# Editing a nanobody against a TNase-like protein

The target was a TNase-like domain-containing protein from Cytophagia, possibly a single domain of a larger chain. The binding site combined a helical face with neighboring loops and a few strand residues.

Target sequence: MKSTLICLLILCSIPLSAEELHGVITRVVDGNTVILATPDYEDLTILLKGIDSPESGQRFSDESRRLLENLLLGKRVSVQIHGKDRHGNRLAIFQVNGVDPRRELVKHGLAWTLEEDPELEAVREEARAQGKGIWEEADPTPPWIYRRQQAMLQVKSS

Starting nanobody: QVQLQESGGGLVQPGGSLRLSCAASGSISSRILMGWYRQAPGKQREQVATIFGQTYTNYADSVKGRFTISRDNAKNTVYLQMNSLKPEDTAVYYCNAIDIYSRKWTEWSWGQGTQVTVSS

Predicted complex (target, then binder):
Amino acid sequence: MKSTLICLLILCSIPLSAEELHGVITRVVDGNTVILATPDYEDLTILLKGIDSPESGQRFSDESRRLLENLLLGKRVSVQIHGKDRHGNRLAIFQVNGVDPRRELVKHGLAWTLEEDPELEAVREEARAQGKGIWEEADPTPPWIYRRQQAMLQVKSS
Amino acid sequence: QVQLQESGGGLVQPGGSLRLSCAASGSISSRILMGWYRQAPGKQREQVATIFGQTYTNYADSVKGRFTISRDNAKNTVYLQMNSLKPEDTAVYYCNAIDIYSRKWTEWSWGQGTQVTVSS
């Protein structure tokens, strides 16, 4: 009698580690952020996992957004969800026509890599060696540093 | 959330060295950007150094070549090695942690600070 309840509890406790969503990219917000429409969600915010693209106000911000638009806008995609940020926005990995949009951004020096994918890191090193985009400068400011600098300027100095 | 505790501050002569430590409760994940900031009396808090992952370090121009940020994930600790200290390095030094995807200043985790005083 007790063993039957234990087996049932084990089955109920198996976590679902990955979510897959199918839909259309209806908008590209920036070089890191897209909006996905699915049957269940009209405006789902998707972040590209493992990269960070120039912020508004940094060089190449518009170029990153436009490259991502050219690759993704209006495309039907199948995205794999690999977690969420602190605001509940989904972090995703996917391809369109065999192309990973993260790889294209990084290849052109239009995004930074976050050390989560060794192949993306190799593409970043090649782009840096060739002086692509962001890497035209010897010491470019990463977006996560730029965001912190901008946030510090908004701190009240009384 | 990550709780941060700084240590290693003190009084030192110009040209001296100090090593600051920032112990974290919890884990320092690959998504966490760690940094050192400082604030002198009457001045704004300023970025000194940051570390993300294994390869991304950034330094304020005023400390490049003198300060080195590093981390030891096994000890949940981030370090700031400060060499060739100058009187203008006198400040309270704060450790900071934030998720790299964060867009909001109010979501930063800060330590309590440690005083560094450089004077003869």
């Amino acid at each position: 009698m007790k063993s039957t309840l234990i087996c049932l509890l084990i089955l109920c406790s198996i976590p679902l580690s990955a979510e897959e969503l199918h839909g259309v990219i209806t908008r590209v917000v920036d070089g890191n952020t897209v909006i996905l429409a699915t049957p269940d969600y009209e405006d789902l915010t998707i972040l590209l996992k493992g990269i960070d693209s120039p912020e508004s106000g940094q060089r190449f911000s518009d170029e990153s957004r436009r490259l991502l638009e050219n690759l993704l806008l209006g495309k039907r995609v199948s995205v794999q969800i690999h977690g969420k940020d602190r605001h509940g926005n989904r972090l995703a990995i996917f391809q369109v026509n065999g192309v990973d949009p993260r790889r294209e951004l990084v290849k052109h020096g239009l995004a930074w890599t976050l050390e989560e994918d060794p192949e993306l890191e190799a593409v970043r090193e090649e782009a840096r060696a060739q002086g692509k985009g962001i890497w035209e400068e010897a010491d470019p400011t990463p977006p996560w540093i730029y965001r912190r600098q901008q946030a510090m300027l908004q701190v009240k100095s009384s | 959330q990550v709780q941060l505790q700084e240590s290693g501050g003190g009084l030192v002569q110009p040209g001296g060295s100090l090593r600051l430590s920032c112990a974290a409760s919890g884990s320092i994940s690959s998504r966490i950007l760690m940094g050192w900031y400082r604030q002198a009396p009457g001045k704004q808090r300023e970025q000194v150094a940051t570390i993300f992952g294994q390869t991304y370090t950034n330094y304020a121009d005023s400390v490049k070549g003198r300060f080195t940020i590093s981390r030891d994930n096994a000890k949940n600790t981030v370090y700031l090695q400060m060499n060739s200290l100058k009187p203008e390095d006198t400040a309270v030094y704060y450790c900071n942690a934030i998720d790299i995807y964060s867009r909001k200043w109010t979501e930063w985790s800060w330590g309590q600070g440690t005083q560094v005083t450089v004077s003869s």

Numbering runs sequentially along each chain, with no antibody scheme. All structures were computer models, and every effect on binding was predicted by scoring them, without measurement.

Initially, the nanobody's CDR1 touched target W144 and R148, while CDR2 lay along target W112 to E115 and reached I145. CDR3 stretched from target E55 and R86 to the helix carrying R147, M152 and V155. Each mutant was built from, and compared with, the best design up to that point, called the working design.

## 1. I100S and R103K

With I100S and R103K, both in CDR3, the mutant scored far below the starting design. Binder I100 had packed against target L114 and W144, and binder R103 had formed a salt bridge with target E55. Serine gives up nonpolar bulk, while lysine keeps the charge in a different shape. No reliable pose emerged, and either edit could have been responsible.

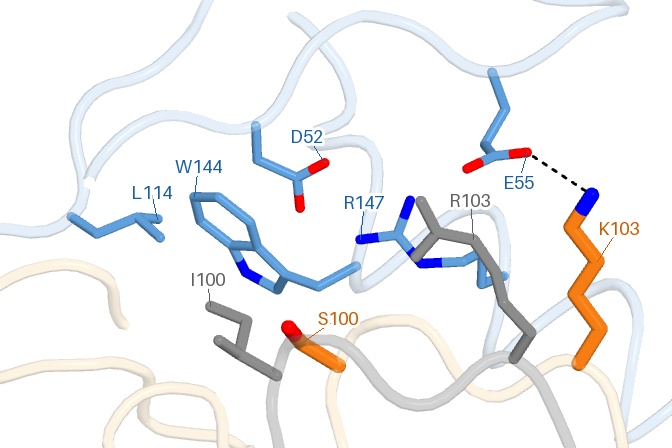
I100S and R103K near target D52, E55, L114, W144 and R147, with old side chains in gray, new ones in orange and target residues in blue. In every panel, a dashed line is a polar contact in that particular model; the description keeps to bonds found in a majority of the models.

## 2. I100L

I100L alone was predicted to diminish binding sharply, and the model could not settle on a placement. Leucine matches isoleucine in size and nonpolar character but branches farther from the backbone. This suggested that the spot beside target L114 and W144 demanded a particular shape.

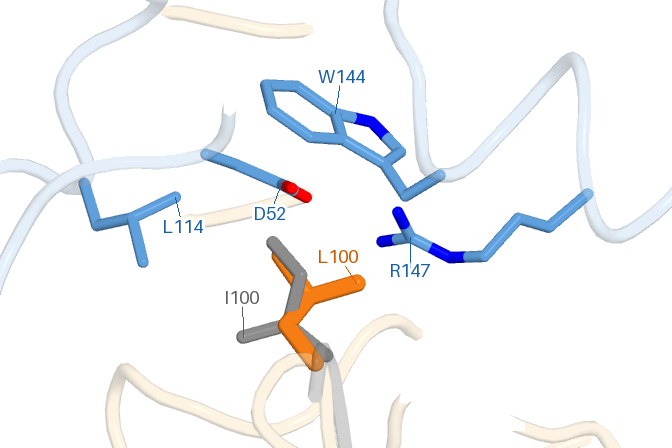
I100L with target D52, L114, W144 and R147.

## 3. R31E, L33F and W105Y

R31E and L33F in CDR1, with W105Y in CDR3, had a strongly negative predicted effect. Binder R31 had only grazed the target, whereas L33 had rested on target W144 and R148, and binder W105 on target M152 and V155. Without a dependable pose, the charge reversal could not be separated from the changes in bulk.

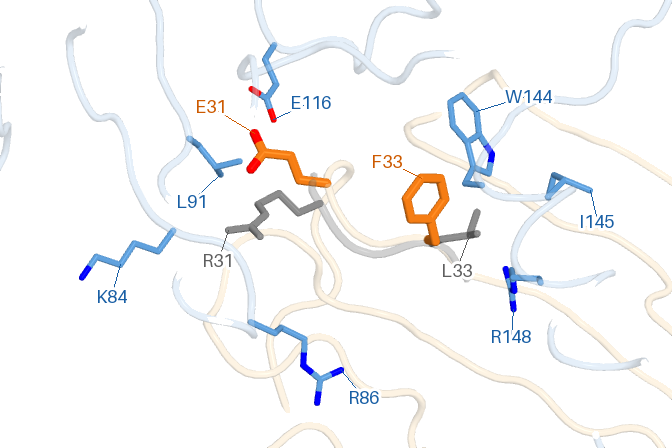
L33F and R31E laid onto the earlier design's pose, near target R86, E116, W144 and R148.

## 4. N58A and E107I

Combining N58A in CDR2 with E107I in CDR3 made the modelled interaction much weaker. Binder N58 had touched target I145, and binder E107 had lain against target R86. Removing polar groups at both places, including an acid beside an arginine, may have been costly, but the resulting pose was too uncertain to tell.

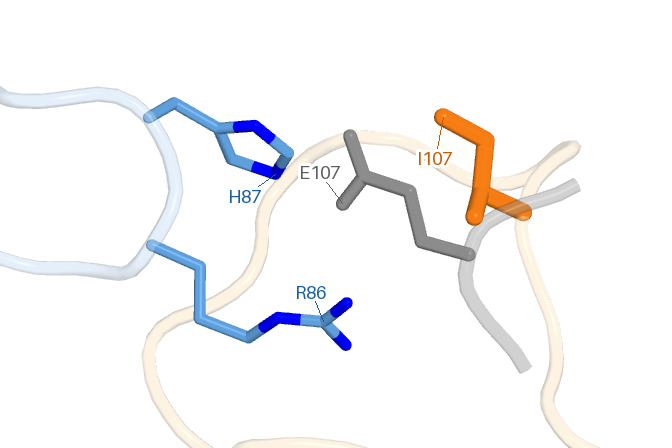
E107I beside target R86 and H87.

## 5. Y101S, R103G and K104E

The CDR3 edits Y101S, R103G and K104E were expected to hurt binding badly, and yielded no trustworthy complex. Binder Y101 had only brushed the target and K104 had lacked a steady partner, but R103 had paired with target E55. Losing that pair, reversing a charge and loosening the loop with glycine were all possible causes.

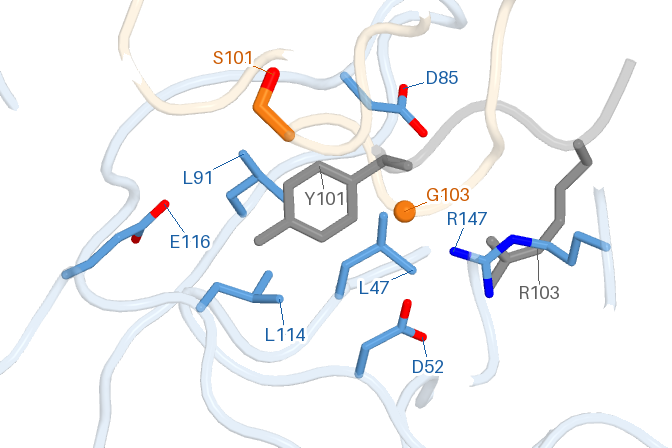
Y101S and R103G laid onto the earlier design's pose, near target D52, L91, L114 and R147.

## 6. L33F

On its own, L33F scored below the working design. The ring kept leucine's contacts with target W144 and R148 and added I145, while binder R103 gained a salt bridge to target D52. However, binder N58 left target I145, and binder K64 lost its salt bridge to target D139. The larger side chain may have displaced its neighbors.

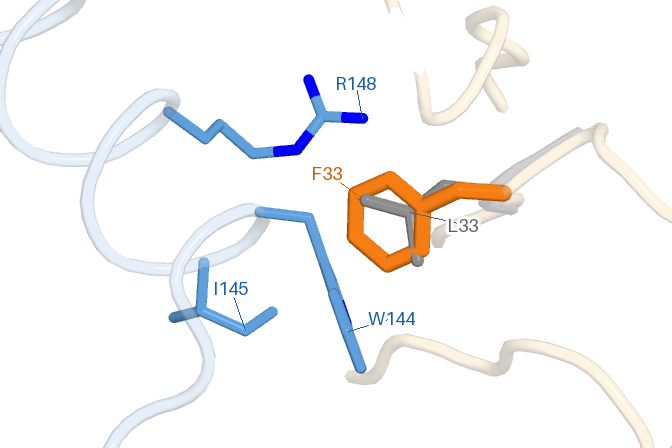
L33F against target W144, I145 and R148.

## 7. W105L

W105L in CDR3 was predicted to boost binding, and this mutant became the working design. Tryptophan had covered target M152 and V155, while leucine touched only V155. The contacts did not explain the gain, though a less bulky residue may have let the loop settle more comfortably against the helix.

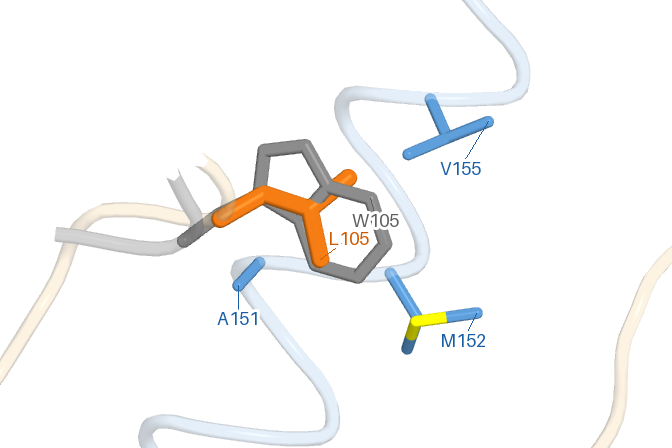
W105L beside target A151, M152 and V155.

## 8. I100H, Y101I and L105W

A mutant carrying I100H, Y101I and L105W scored far below the new working design, with no credible pose. It put a polar ring where binder I100 had met target L114 and W144, and removed the hydroxyl of binder Y101, a residue that had hydrogen-bonded to the backbone of target I51. It also undid the previous gain, so several causes were plausible.

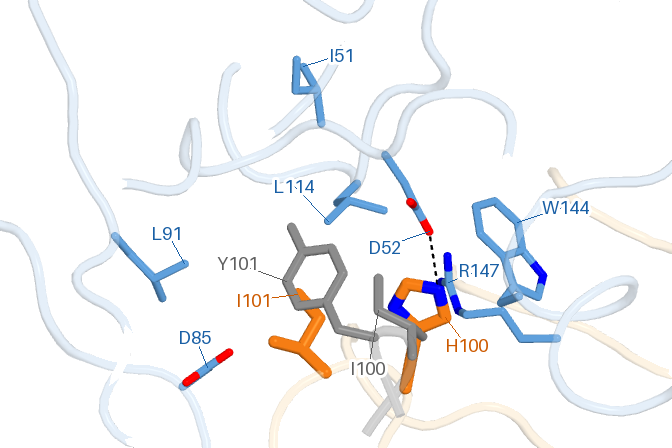
I100H and Y101I near target I51, D52, L114 and W144.

## 9. I32S, T55I and L105Q

With I32S in CDR1, T55I in CDR2 and L105Q in CDR3, the modelled interaction got stronger, and all three were carried forward. Binder position 32 had no steady contact before or after. Binder I55 lost threonine's side-chain hydrogen bond to target E115 but kept the backbone one, and binder Q105 touched target A151 instead of V155.

Elsewhere, binder R103 gained a salt bridge to target D52, and binder Y56 lost its hydrogen bond to target R124. No single edit could be credited.

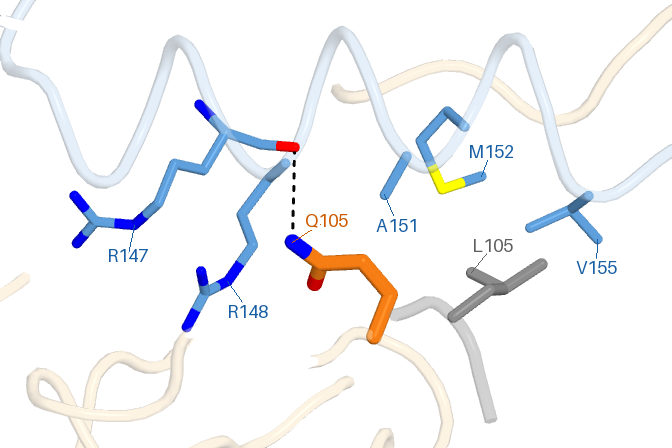
L105Q near target R147, R148, A151, M152 and V155.

## 10. D99V and S102G

The predicted effect of D99V and S102G in CDR3 was strongly negative, leaving the placement unresolved. Binder D99 had rested against target R86, while binder S102 had scarcely reached target R147. Valine removed an acid near a positive charge, and glycine may have made the loop too flexible.

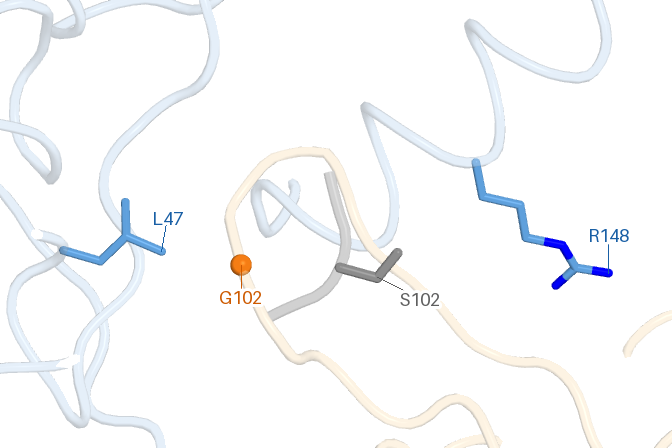
S102G with target L47 and R148.

## 11. N58R and I98T

N58R in CDR2 and I98T in CDR3 were together expected to help binding, and both entered the working design. Asparagine had touched only target I145. Arginine kept that contact, packed against target P142, formed a salt bridge with D139, and hydrogen-bonded to T141 and the P140 backbone. Its length and charge appeared well suited to this acidic, polar loop.

Binder T98 largely withdrew from target R148, and binder R103 regained a salt bridge to target E55. N58R was the likelier contributor, though it was not tested alone.

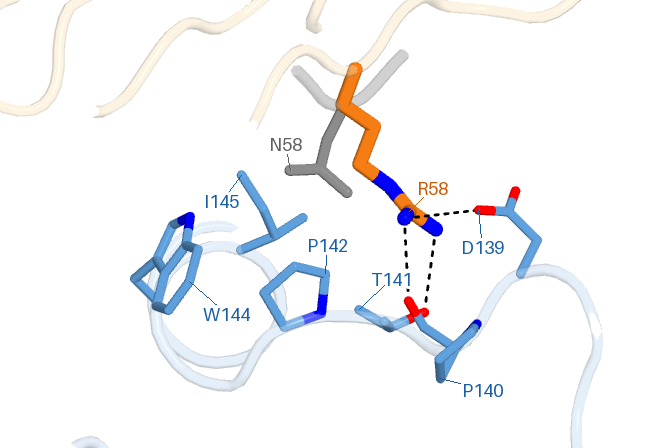
N58R beside target D139, P140, T141, P142 and I145.

## 12. F52L, R58N and K104E

F52L and R58N in CDR2, with K104E in CDR3, made the modelled interaction weaker. Binder N58 kept only target I145, giving up arginine's hold on target D139 to P142. Binder position 52 shifted from target L114 to W144, and binder position 104 left target H87. New contacts between binder S30 and target E116 apparently did not compensate. The result fitted a role for binder R58 without isolating it.

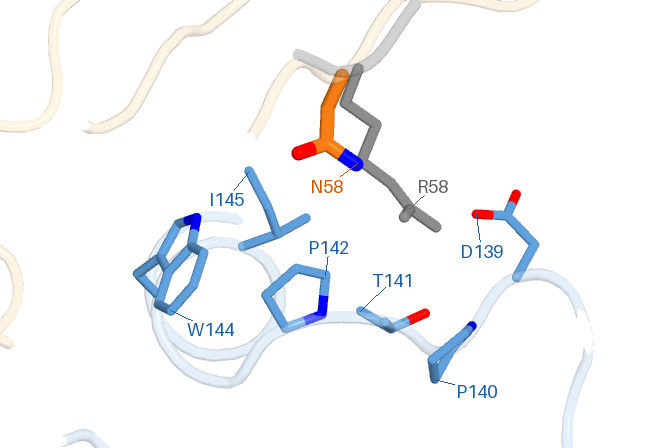
R58N beside target D139, P140, T141, P142 and I145.

## 13. L33V, D99S and S102R

L33V in CDR1, with D99S and S102R in CDR3, was predicted to diminish binding greatly. Binder V33 still touched target W144, but binder S99 lost aspartate's faint contact with target R86. Binder R102 now pressed against that same arginine, suggesting charge repulsion. Binder K104 and E107 also lost packing on target H87 and R86, respectively, while binder R31 traded the target K84 backbone for a salt bridge to E116.

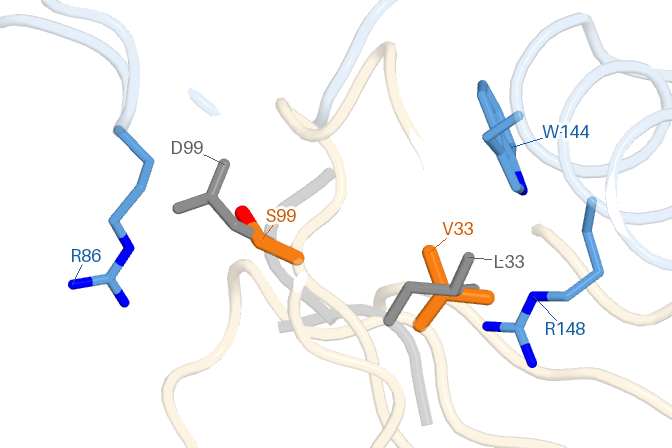
L33V and D99S with target R86, W144 and R148.

## 14. R31Y, Y56T and N96W

Spread across the three CDRs, R31Y, Y56T and N96W scored far below the working design. Binder Y56 had packed on target W112, T113 and W144 and hydrogen-bonded to T113, whereas threonine managed only a hydrogen bond to target E115. Binder W96 replaced a hydrogen bond to target R148 with packing, and binder position 31 moved from target K84 to R86.

Binder Y37 also lost its bond to target R148, and the CDR2 backbone let go of target E115. Such broad losses suggested that the interface had shifted.

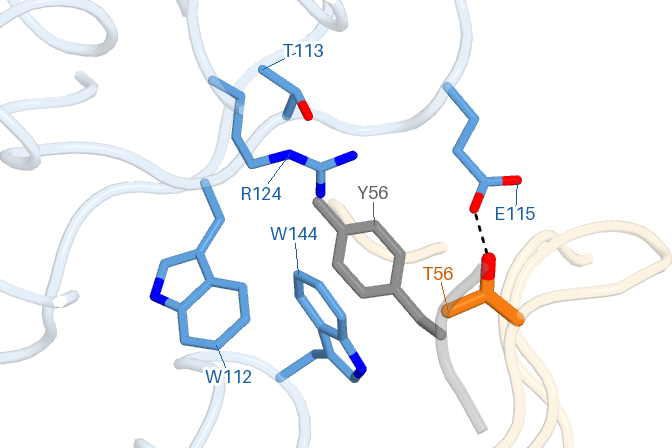
Y56T near target W112, T113, E115, R124 and W144.

## 15. G53S, I55S and D99S

G53S and I55S in CDR2, plus D99S in CDR3, were expected to hurt binding severely, and no convincing pose was found. Binder G53 and D99 had made only marginal contacts, and binder I55 had bonded to target E115 through its backbone. The contacts explained little, although replacing glycine can disturb a loop's shape.

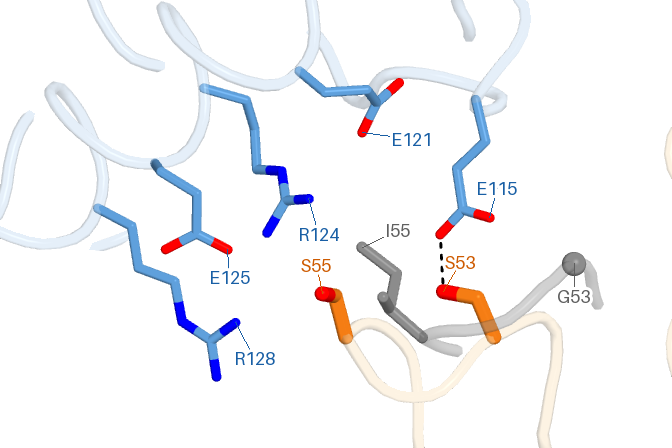
I55S and G53S near target E115, E121 and R124.

## 16. L33F and Q105Y

Pairing L33F with Q105Y had a negative predicted effect. Binder F33 spread from target W144 onto I145 and R148, while binder Y105 touched target A151 just as glutamine had. Binder S102 gained a backbone bond to target R147, but binder R58 lost its bond to target T141. As in mutant 6, phenylalanine may have disturbed binder position 58, although tyrosine could also have contributed.

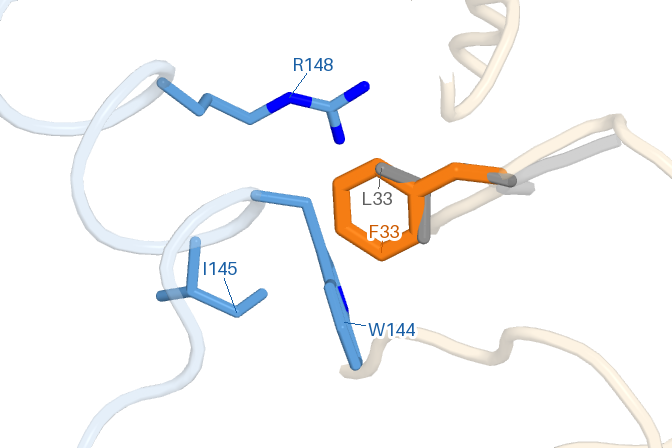
L33F against target W144, I145 and R148.

## 17. T50R and E107H

With T50R in CDR2 and E107H in CDR3, the modelled interaction became far weaker and the pose unreliable. Binder T50 had sat against the nonpolar target I145, probably an awkward place for a long, charged side chain. Binder E107 had packed against and hydrogen-bonded to target R86 and H87, where histidine would lack its negative charge.

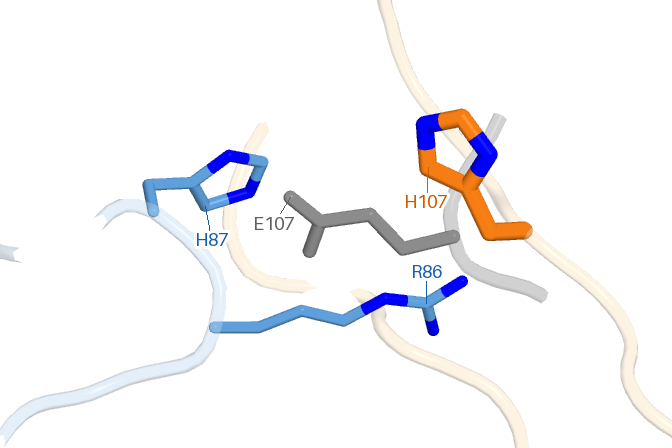
E107H beside target R86 and H87.

## 18. S32F and Y101S

S32F in CDR1 and Y101S in CDR3 were predicted to diminish binding substantially. Binder position 32 again made no steady contact. Binder Y101 had packed on target L91 and L114 and hydrogen-bonded to E116 and the G50 backbone, while serine merely grazed target D85 and R86. Binder I100 also lost target L114. Removing tyrosine was the more likely cause, though an indirect effect of S32F remained possible.

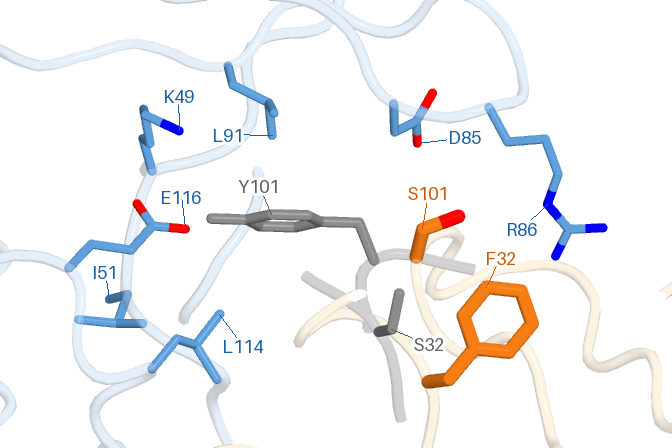
Y101S and S32F near target D85, R86, L91, L114 and E116.

## The overall best design

Mutant 11 was the best design, differing from the start by I32S, T55I, N58R, I98T and W105Q. It scored far above the starting nanobody, with a confidently predicted interface.

Final sequence: QVQLQESGGGLVQPGGSLRLSCAASGSISSRSLMGWYRQAPGKQREQVATIFGQIYTRYADSVKGRFTISRDNAKNTVYLQMNSLKPEDTAVYYCNATDIYSRKQTEWSWGQGTQVTVSS

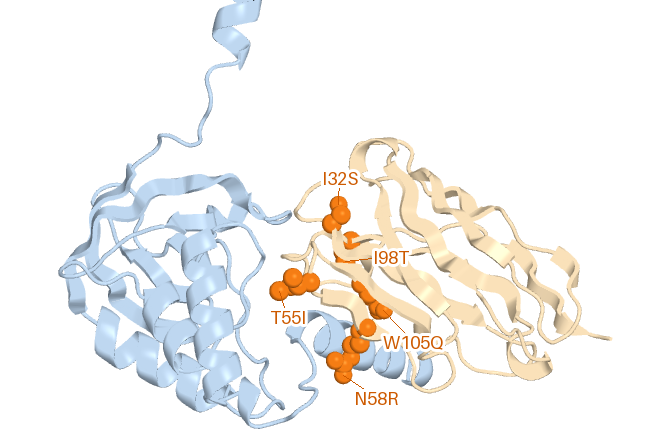
The whole final complex, with the target in pale blue, the binder in pale orange and side chains that differ from the start as orange spheres.

## What this target wants from a binder

The predictions favor a shape-matched core over target L114 and W144, formed by binder L33, F52, Y56, I100 and Y101. Single edits supported isoleucine over leucine at binder position 100, and leucine over phenylalanine at 33. Combined edits pointed toward keeping both tyrosines, whose rings can pack while their hydroxyls form hydrogen bonds.

Around that core, the models favor complementary charges: binder R58 toward target D139, binder R103 toward target D52 and E55, and binder E107 beside target R86 and H87. They also retain hydrogen bonds from binder Y37 and N96 to target R148, and from the CDR2 backbone to target E115. At binder position 105, they favor a medium-sized leucine or glutamine over a large aromatic.

On the weaker evidence of combined edits, the predictions argue against new positive charge beside target R86, a bulky charged residue at binder position 50, and glycine substitutions in CDR3. Added contacts alone did not guarantee stronger predicted binding, so an edit is best judged by what its neighbors keep as well as by what it gains.